User: The target is an Hpt domain protein from Rhodobacterales. The site is a helical surface where acidic side chains surround exposed hydrophobic ones. The binder is an antibody Fv, numbered sequentially along each chain.

Target: MIDWPRVAELRDEIGVTEFDEVVPLFLQEVEATIADLPLRLHSAPETEAALHSLRGSALNLGFSAFAAICDDYEKTASAGDTAGIDMTLIAGLYEQSREAFLRDLPNQIAA

Starting design: VH: QVQLVQSGAEVKKPGASVKVSCKASGYNFKIYNMHWVRQAPGQGLEWMGYIFPRKGRTKYNEKFKGKATMTSDTSASTAYMELSSLRSDDTAVYYCARNDILYTGFDYWGQGTTVTVSS VL: DIVMTQSPSTLSASVGDRVTITCKASQSIFLRLAWYQQKPGKAPKLLISDASRLQSGVPSRFSGSGSGTEFTLTISSLQPDDFATYFCQQHFGLLSTFGQGTKLEIK

Computed backbone of the complex, before any changes:
């Protein structure tokens, strides 16, 4: 669900202060893109670009399961098929990842 | 401590415009969304939209597109909301409110700015 | 647009009563539901986020539950200080919709 080693690596690379600033930026970017994605499903290129962006942000947050579904659907959109993209699955997996992240972050990066 | 301090009450005539300010302190202003919420007399809360100061990104409730304009000045840690072409039914209290860092709710609110539109 | 419907619109109850306010979303909002208390002339105060997460400083007699489309706010033993209007709010995708509010009147 969450790649905690990646989260810790990010925090070590950029520092605690920057981590506290960067995490909200990635979360905001992901949620805004998910909210807009249904409006883009009419266009395979726009859908592919949005999913590519989601995958990138998800990997930076360590949302590995969510990133995998974004990658799978990016490939589907690249083939011109947006009808098979399940928005409920995308939003649901993001929310599960976010819940796990919020729940476990204090314990995973403590001390 | 986080504080949001809004500009004072305004009385305007129909057709005028008004710009409400919300000065933030006690946190990193540019990386939190600032939302605006309207409450007409005796009515409920109505979400108007938000601005993300670092990028200038805005999103509006469809009802307020073309009516409201949200801006910010990061050097002054201040968000602004301008209402154009005021009508009597724009009479309301307008709140600024901050998302918490993880976008779970509006954890800090300004005191509200009363805008009264009367002929 | 996601529509949030609160019930009841007005609730009269006595000190010590258990009261429940319901909020229904027009589509699934997962756990992205917050509850606010507002007293006359004051800004709203956040009570609960993520459906059930009680905010710091909020009395433990307040609790939230639900997921998906149906959510409840419960006050286990009503106190005089709880006389207020309560709003639910969905907050998904950085967008937001409030319920119409529930005015809680103490008998």
């Amino acid at each position: 669900m969450i790649d905690w080693p990646r989260v810790a690596e990010l925090r070590d690379e950029i520092g605690v202060t920057e981590f506290d600033e960067v995490v909200p930026l990635f979360l905001q970017e992901v949620e805004a893109t998910i909210a807009d994605l249904p409006l883009r499903l009419h266009s395979a290129p726009e859908t592919e670009a949005a999913l590519h962006s989601l995958r990138g942000s998800a990997l930076n947050l360590g949302f590995s399961a969510f990133a995998a579904i974004c990658d799978d659907y990016e490939k589907t959109a690249s083939a011109g098929d947006t009808a098979g993209i399940d928005m409920t699955l995308i939003a649901g997996l993001y929310e599960q990842s976010r819940e796990a992240f919020l729940r476990d972050l204090p314990n995973q990066i403590a001390a | 401590q986080v504080q949001l301090v809004q500009s004072g009450a305004e009385v305007k005539k129909p057709g005028a415009s008004v710009k409400v300010s919300c000065k933030a302190s006690g946190y990193n202003f540019k990386i939190y969304n600032m939302h605006w919420v309207r409450q007409a007399p005796g009515q409920g809360l109505e979400w108007m939209g938000y601005i993300f100061p670092r990028k200038g990104r805005t999103k509006y409730n469809e009802k307020f597109k073309g009516k409201a304009t949200m801006t910010s000045d990061t050097s002054a840690s201040t968000a602004y909301m301008e209402l154009s072409s005021l009508r009597s039914d724009d009479t309301a209290v307008y709140y600024c409110a901050r998302n918490d860092i993880l976008y779970t709710g509006f954890d800090y609110w300004g005191q509200g700015t009363t805008v009264t539109v009367s002929s | 647009d996601i529509v949030m419907t609160q019930s009841p619109s007005t609730l009269s109850a006595s000190v010590g009563d258990r009261v429940t306010i319901t909020c229904k979303a027009s589509q699934s909002i997962f756990l992205r539901l917050a509850w606010y208390q507002q007293k006359p002339g004051k800004a709203p105060k956040l009570l609960i986020s993520d459906a059930s997460r009680l905010q710091s400083g909020v009395p433990s007699r307040f609790s939230g539950s639900g997921s998906g489309t149906e959510f409840t706010l419960t006050i286990s033993s009503l106190q005089p200080d709880d006389f207020a209007t309560y709003f639910c709010q969905q907050h998904f995708g950085l967008l937001s919709t409030f319920g119409q509010g529930t005015k809680l009147e103490i008998k």

How does the antibody meet this site?

Expert: Every structure and binding outcome here is a computational prediction, not a measurement. Heavy CDR-H2 brings positive charges to target Glu29 and Asp36, CDR-H3 reaches target Pro24 and Arg98, and the light chain spans the helices bearing target Glu31 and Glu95.

User: Is light Gly93Asp, in CDR-L3, likely to gain or lose affinity?

Expert: It is predicted to lose a great deal. Light Gly93 just grazes target Glu31 and Ala35, and with aspartate the antibody has no reliable pose. Repulsion from target Glu31 is a plausible cause.

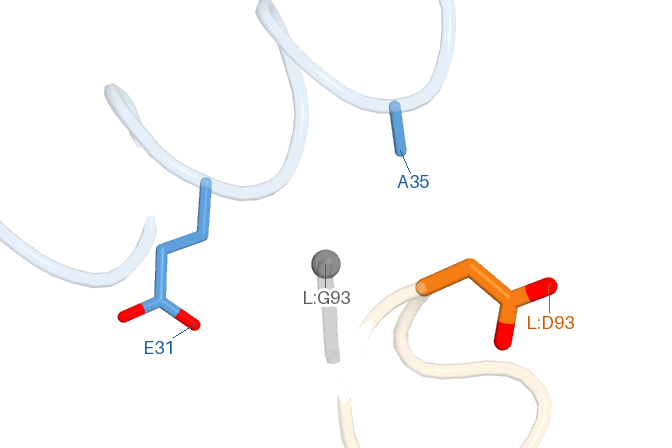
Light Gly93Asp beside target Glu31 and Ala35, with the old residue gray, the new one orange and the target's residues blue. Throughout, dashed lines are the polar contacts of just the one model drawn; a bond that most other predictions lack is treated as absent in the text.

User: Does binding rise after light Arg32Val, in CDR-L1?

Expert: No, predicted binding falls sharply. The arginine forms salt bridges with target Glu31 and Glu95 and lies against target Arg98 despite their like charges. Valine yields no convincing complex, probably because it cannot pair with either glutamate.

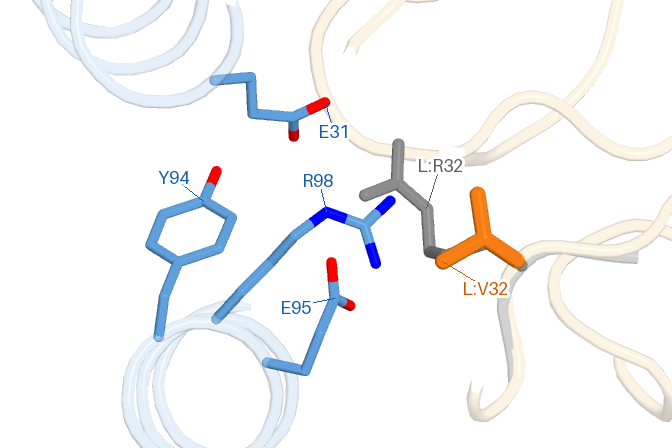
Light Arg32Val overlaid on the earlier pose, near target Glu31, Glu95 and Arg98.

User: Is the interaction likely to be reinforced by heavy Tyr103Phe + light Gly93Lys?

Expert: No, it is expected to be badly undermined. Beforehand, heavy Tyr103 in CDR-H3 only brushes target Arg98, as light Gly93 does target Glu31 and Ala35. The variant cannot be placed confidently, and these faint contacts do not reveal which swap is responsible.

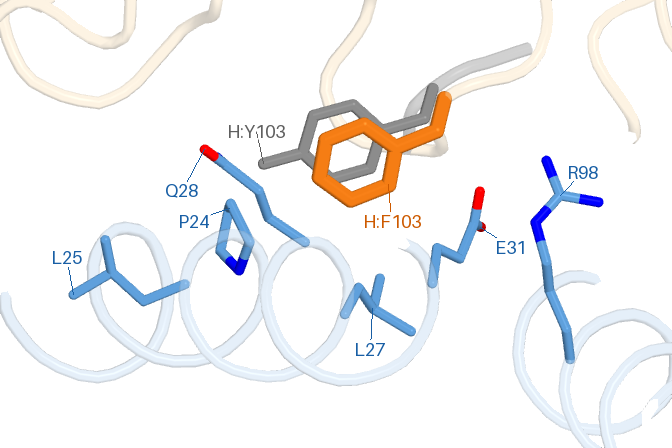
Heavy Tyr103Phe overlaid on the earlier pose, near target Pro24, Leu27, Gln28 and Arg98.

User: Would light Phe92Arg, in CDR-L3, help or hurt?

Expert: It is predicted to hurt severely. The phenylalanine rests against target Glu95, while arginine leaves the binding mode uncertain. A ring's packing seems to matter more here than an opposite charge.

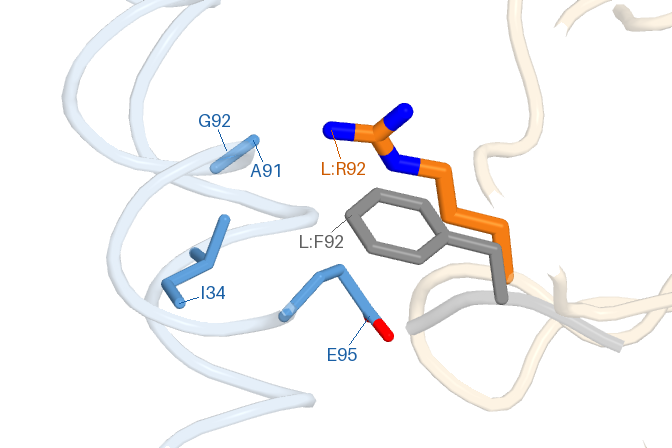
Light Phe92Arg overlaid on the earlier pose, near target Ala91 and Glu95.

User: Should light Arg32Trp gain or lose affinity?

Expert: The prediction is a large loss. No dependable pose remains. Tryptophan offers bulk but no charge for target Glu31 and Glu95, which suggests that size cannot replace the salt bridges.

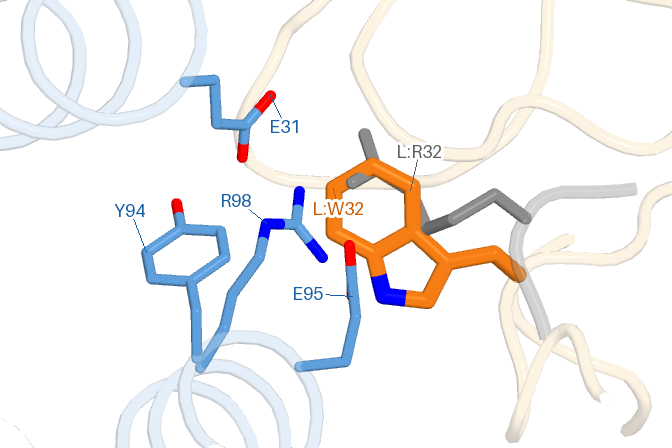
Light Arg32Trp with target Glu31, Tyr94, Glu95 and Arg98.

User: Determine whether binding rises after light Gly93Ile.

Expert: Yes, predicted binding rises, making this the best design so far. Where glycine hardly reached the target, isoleucine nestles against target Ile34 and Ala35, and its backbone hydrogen-bonds to target Glu31. Covering this hydrophobic patch apparently outweighs two losses: the hydrogen bond from heavy Asn28 to target Glu21, and the packing of heavy Arg57 against target Gln28.

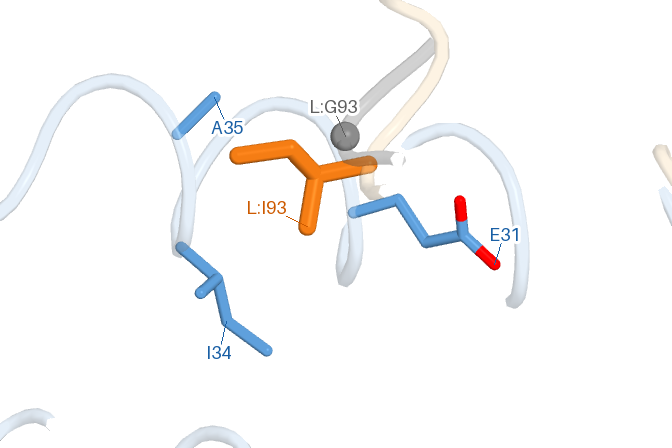
Light Gly93Ile with target Glu31, Ile34 and Ala35.

User: With light Ile93 kept, does heavy Ile31Ser, in CDR-H1, reinforce the interaction?

Expert: No, the modelled interaction is greatly weakened. Heavy Ile31 leans on target Glu21, and serine gives no trustworthy pose. A small polar side chain may offer too little packing surface.

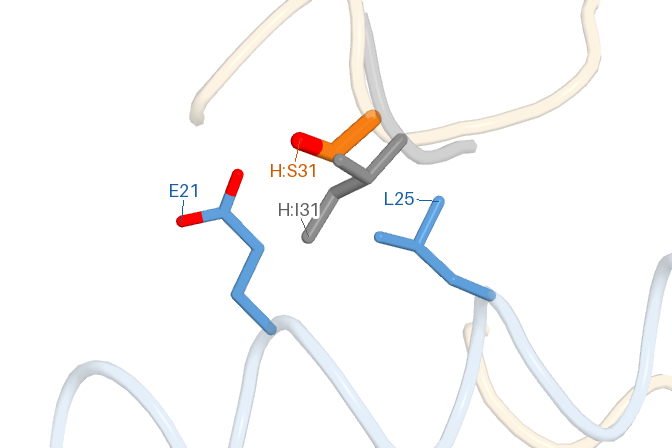
Heavy Ile31Ser overlaid on the earlier pose, near target Glu21 and Leu25.

User: Would heavy Phe52Asn, in CDR-H2, help or hurt?

Expert: It hurts predicted binding. The ring covers target Leu25 and Gln28, whereas asparagine only skims the latter. Heavy Ile31 gains a backbone hydrogen bond to target Gln28 and light Ile93 reaches target Tyr94, but these apparently cannot replace the lost nonpolar cover.

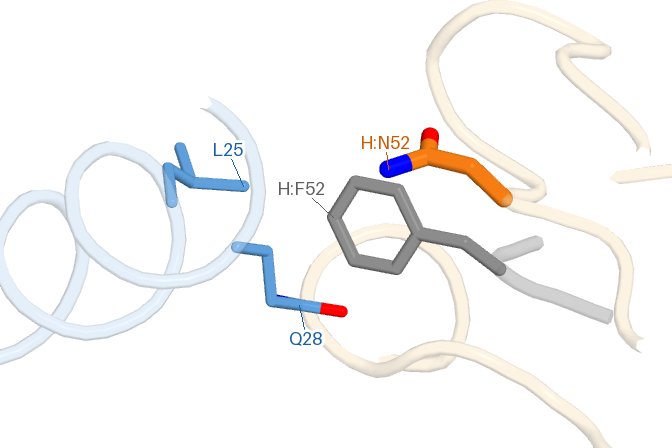
Heavy Phe52Asn with target Leu25 and Gln28.

User: Assess whether light Arg32Glu + light Phe92Tyr gains or loses affinity.

Expert: It is expected to lose heavily. In the best design so far, light Arg32 bridges target Glu31 and Glu95, and light Phe92 contacts target Ala91 and Glu95. The variant has no settled pose. Charge reversal is a likely culprit, but this pair does not separate the effects.

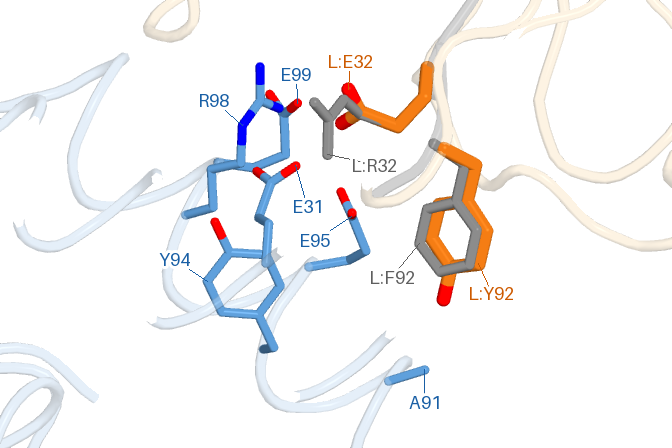
Light Arg32Glu + light Phe92Tyr overlaid on the earlier pose, near target Glu31, Ala91 and Glu95.

User: Does binding rise after heavy Ile31Leu?

Expert: Yes, computed binding rises, and this becomes the best design so far. Leucine trades packing against target Glu21 for a glancing touch on target Leu25, while light Ile93 gains packing against target Glu31. These small shifts do not clearly explain the gain.

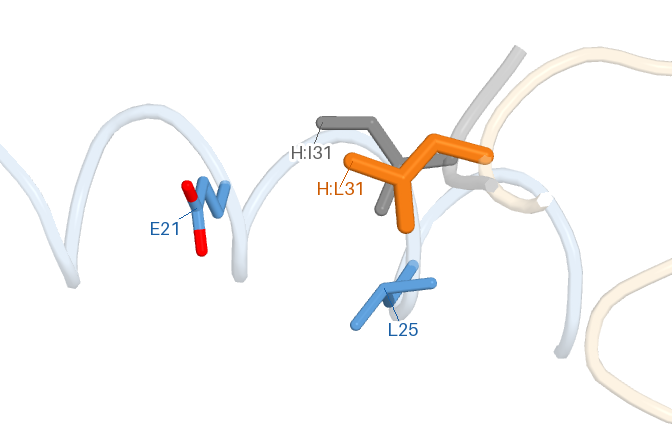
Heavy Ile31Leu with target Glu21 and Leu25.

User: Building on that, is the interaction reinforced by heavy Arg54Lys + heavy Tyr103Ile?

Expert: Yes, it is predicted to be reinforced, and both swaps carry forward. In CDR-H2, lysine keeps arginine's charge and its contact with target Leu25. Heavy Tyr103 by now hydrogen-bonds to the backbone of target Pro24 and lies against target Pro24, Leu27 and Gln28; isoleucine merely grazes target Arg98. However, heavy Ile101 picks up target Leu27 and Gln28, plus a backbone hydrogen bond to target Arg98. CDR-H3 may be seating better, though neither swap can be credited alone.

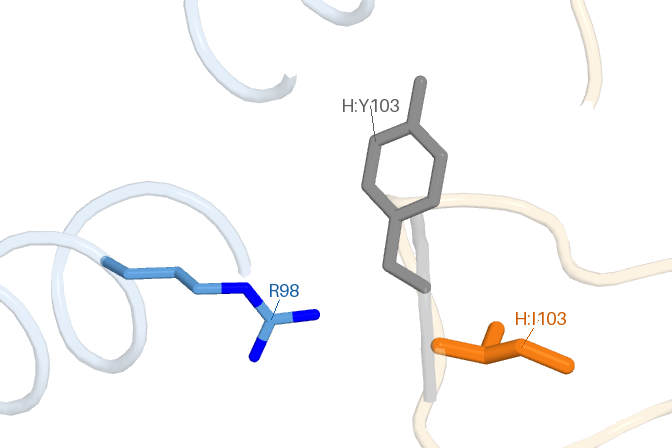
Heavy Tyr103Ile near target Arg98, with the old binder overlaid on the new pose.

User: Would heavy Leu102Asp, in CDR-H3, help or hurt?

Expert: It is expected to hurt. The backbone hydrogen bond to target Arg98 survives, but packing shifts from target Pro24 to target Leu102. A carboxylate probably suits these nonpolar neighbours poorly.

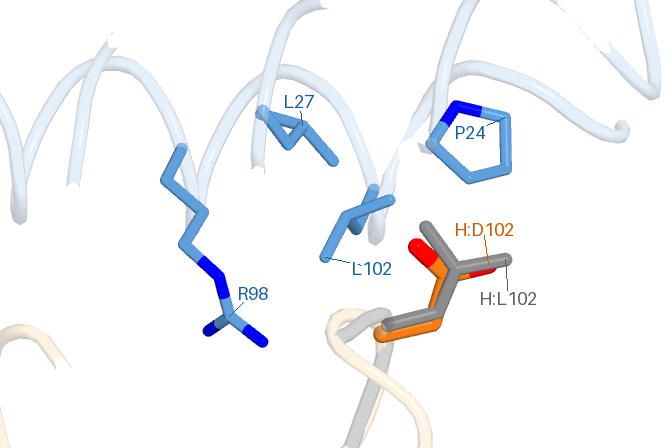
Heavy Leu102Asp with target Pro24, Leu27, Arg98 and Leu102.

User: Is light Leu94Met, in CDR-L3, likely to gain or lose affinity?

Expert: Likely neither; predicted affinity roughly holds, so leucine stays. Methionine keeps the contacts with target Glu31 and Ala32 and adds target Ala35. Either nonpolar side chain seems adequate.

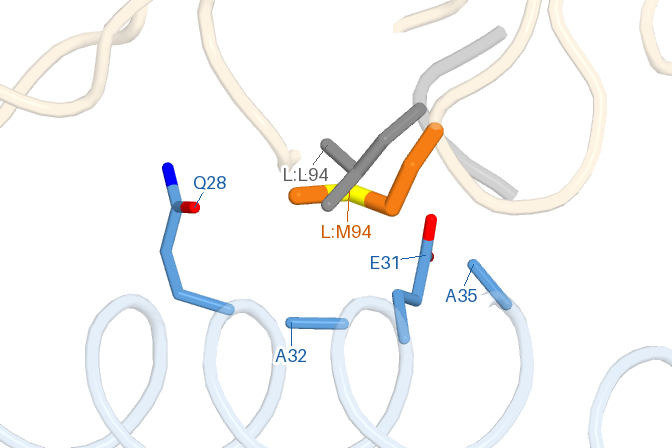
Light Leu94Met with target Glu31, Ala32 and Ala35.

User: Does binding rise after light Arg32Glu alone?

Expert: No, computed binding falls steeply, with no credible pose. The swap replaces the salt-bridge partner of target Glu31 and Glu95 with a charge that should repel both. Together with valine and tryptophan, this points to a need for arginine's positive charge.

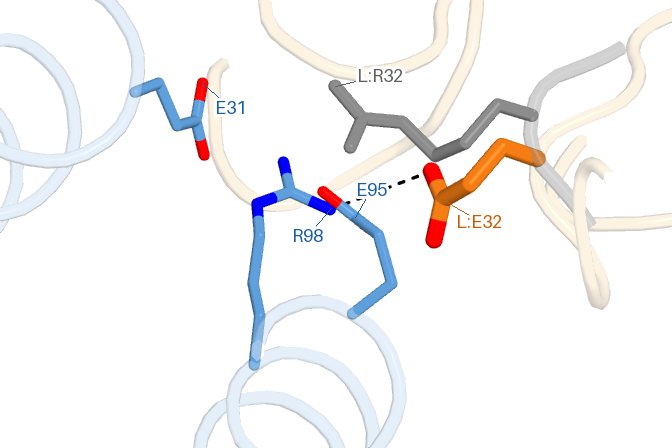
Light Arg32Glu with target Glu31, Glu95 and Arg98.

User: Is the interaction likely to be reinforced by heavy Leu31Trp + light Phe92Pro?

Expert: No, it is predicted to be severely undermined. In the best design so far, heavy Leu31 now rests on target Glu21, and light Phe92 on target Ala91 and Glu95. The variant's placement is unresolved. Tryptophan might crowd its site, and proline might distort CDR-L3; either or both could be responsible.

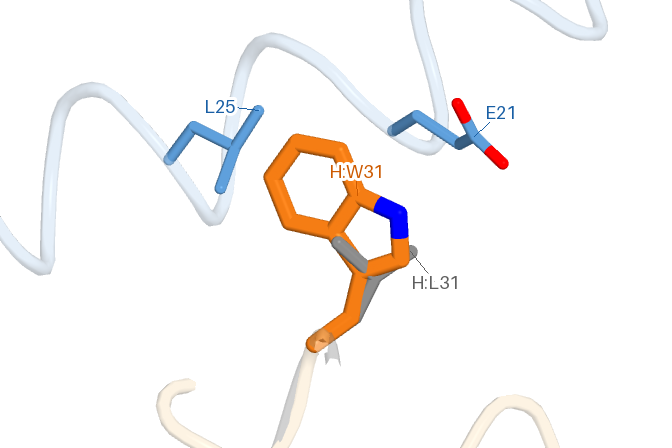
Heavy Leu31Trp overlaid on the earlier pose, near target Glu21 and Leu25.

User: Would heavy Lys59Phe + light Leu94Lys help or hurt?

Expert: The pair hurts modelled binding. Heavy Lys59 in CDR-H2 forms a salt bridge with target Asp36, while phenylalanine finds no lasting contact. Light Lys94 meets target Ala35 instead of Glu31 and Ala32. Heavy Arg57 also loses its hydrogen bond to target Gln28, although light Leu31 gains contact with target Glu99. The lost charge pair and the lost packing may both contribute.

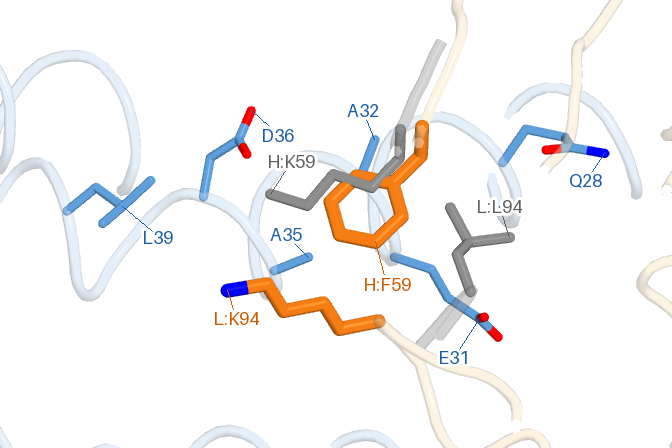
Heavy Lys59Phe + light Leu94Lys with target Glu31, Ala32, Ala35 and Asp36.

User: Which design is best overall?

Expert: The one carrying light Gly93Ile + heavy Ile31Leu + heavy Arg54Lys + heavy Tyr103Ile. Its predicted binding is far better than the starting design's, and its interface is modelled with confidence.

Final design: VH: QVQLVQSGAEVKKPGASVKVSCKASGYNFKLYNMHWVRQAPGQGLEWMGYIFPKKGRTKYNEKFKGKATMTSDTSASTAYMELSSLRSDDTAVYYCARNDILITGFDYWGQGTTVTVSS VL: DIVMTQSPSTLSASVGDRVTITCKASQSIFLRLAWYQQKPGKAPKLLISDASRLQSGVPSRFSGSGSGTEFTLTISSLQPDDFATYFCQQHFILLSTFGQGTKLEIK

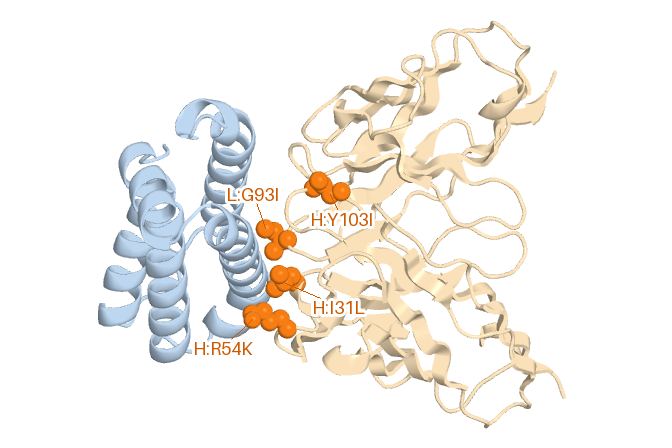
The whole final complex, with the target pale blue, the binder pale orange and the side chains that differ from the start as orange spheres.

User: What does this target want from a binder?

Expert: The predictions favor positive charges facing its acids: light Arg32 between target Glu31 and Glu95, heavy Lys55 and Arg57 at target Glu29, and heavy Lys59 at target Asp36. Of these, only light Arg32 is probed alone.

They also favor nonpolar packing along the helices. That means aromatic rings at heavy 52 and light 92, isoleucine at light 93, leucine or methionine at light 94, and leucine at heavy 31 and 102. Heavy Lys54 and Ile103 are favored as a pair, with the backbones of heavy Ile101 and Leu102 holding target Arg98.

They disfavor replacing light Arg32, putting charge at light 92 or aspartate at light 93 or heavy 102, and shrinking heavy 31 or 52 to a small polar residue.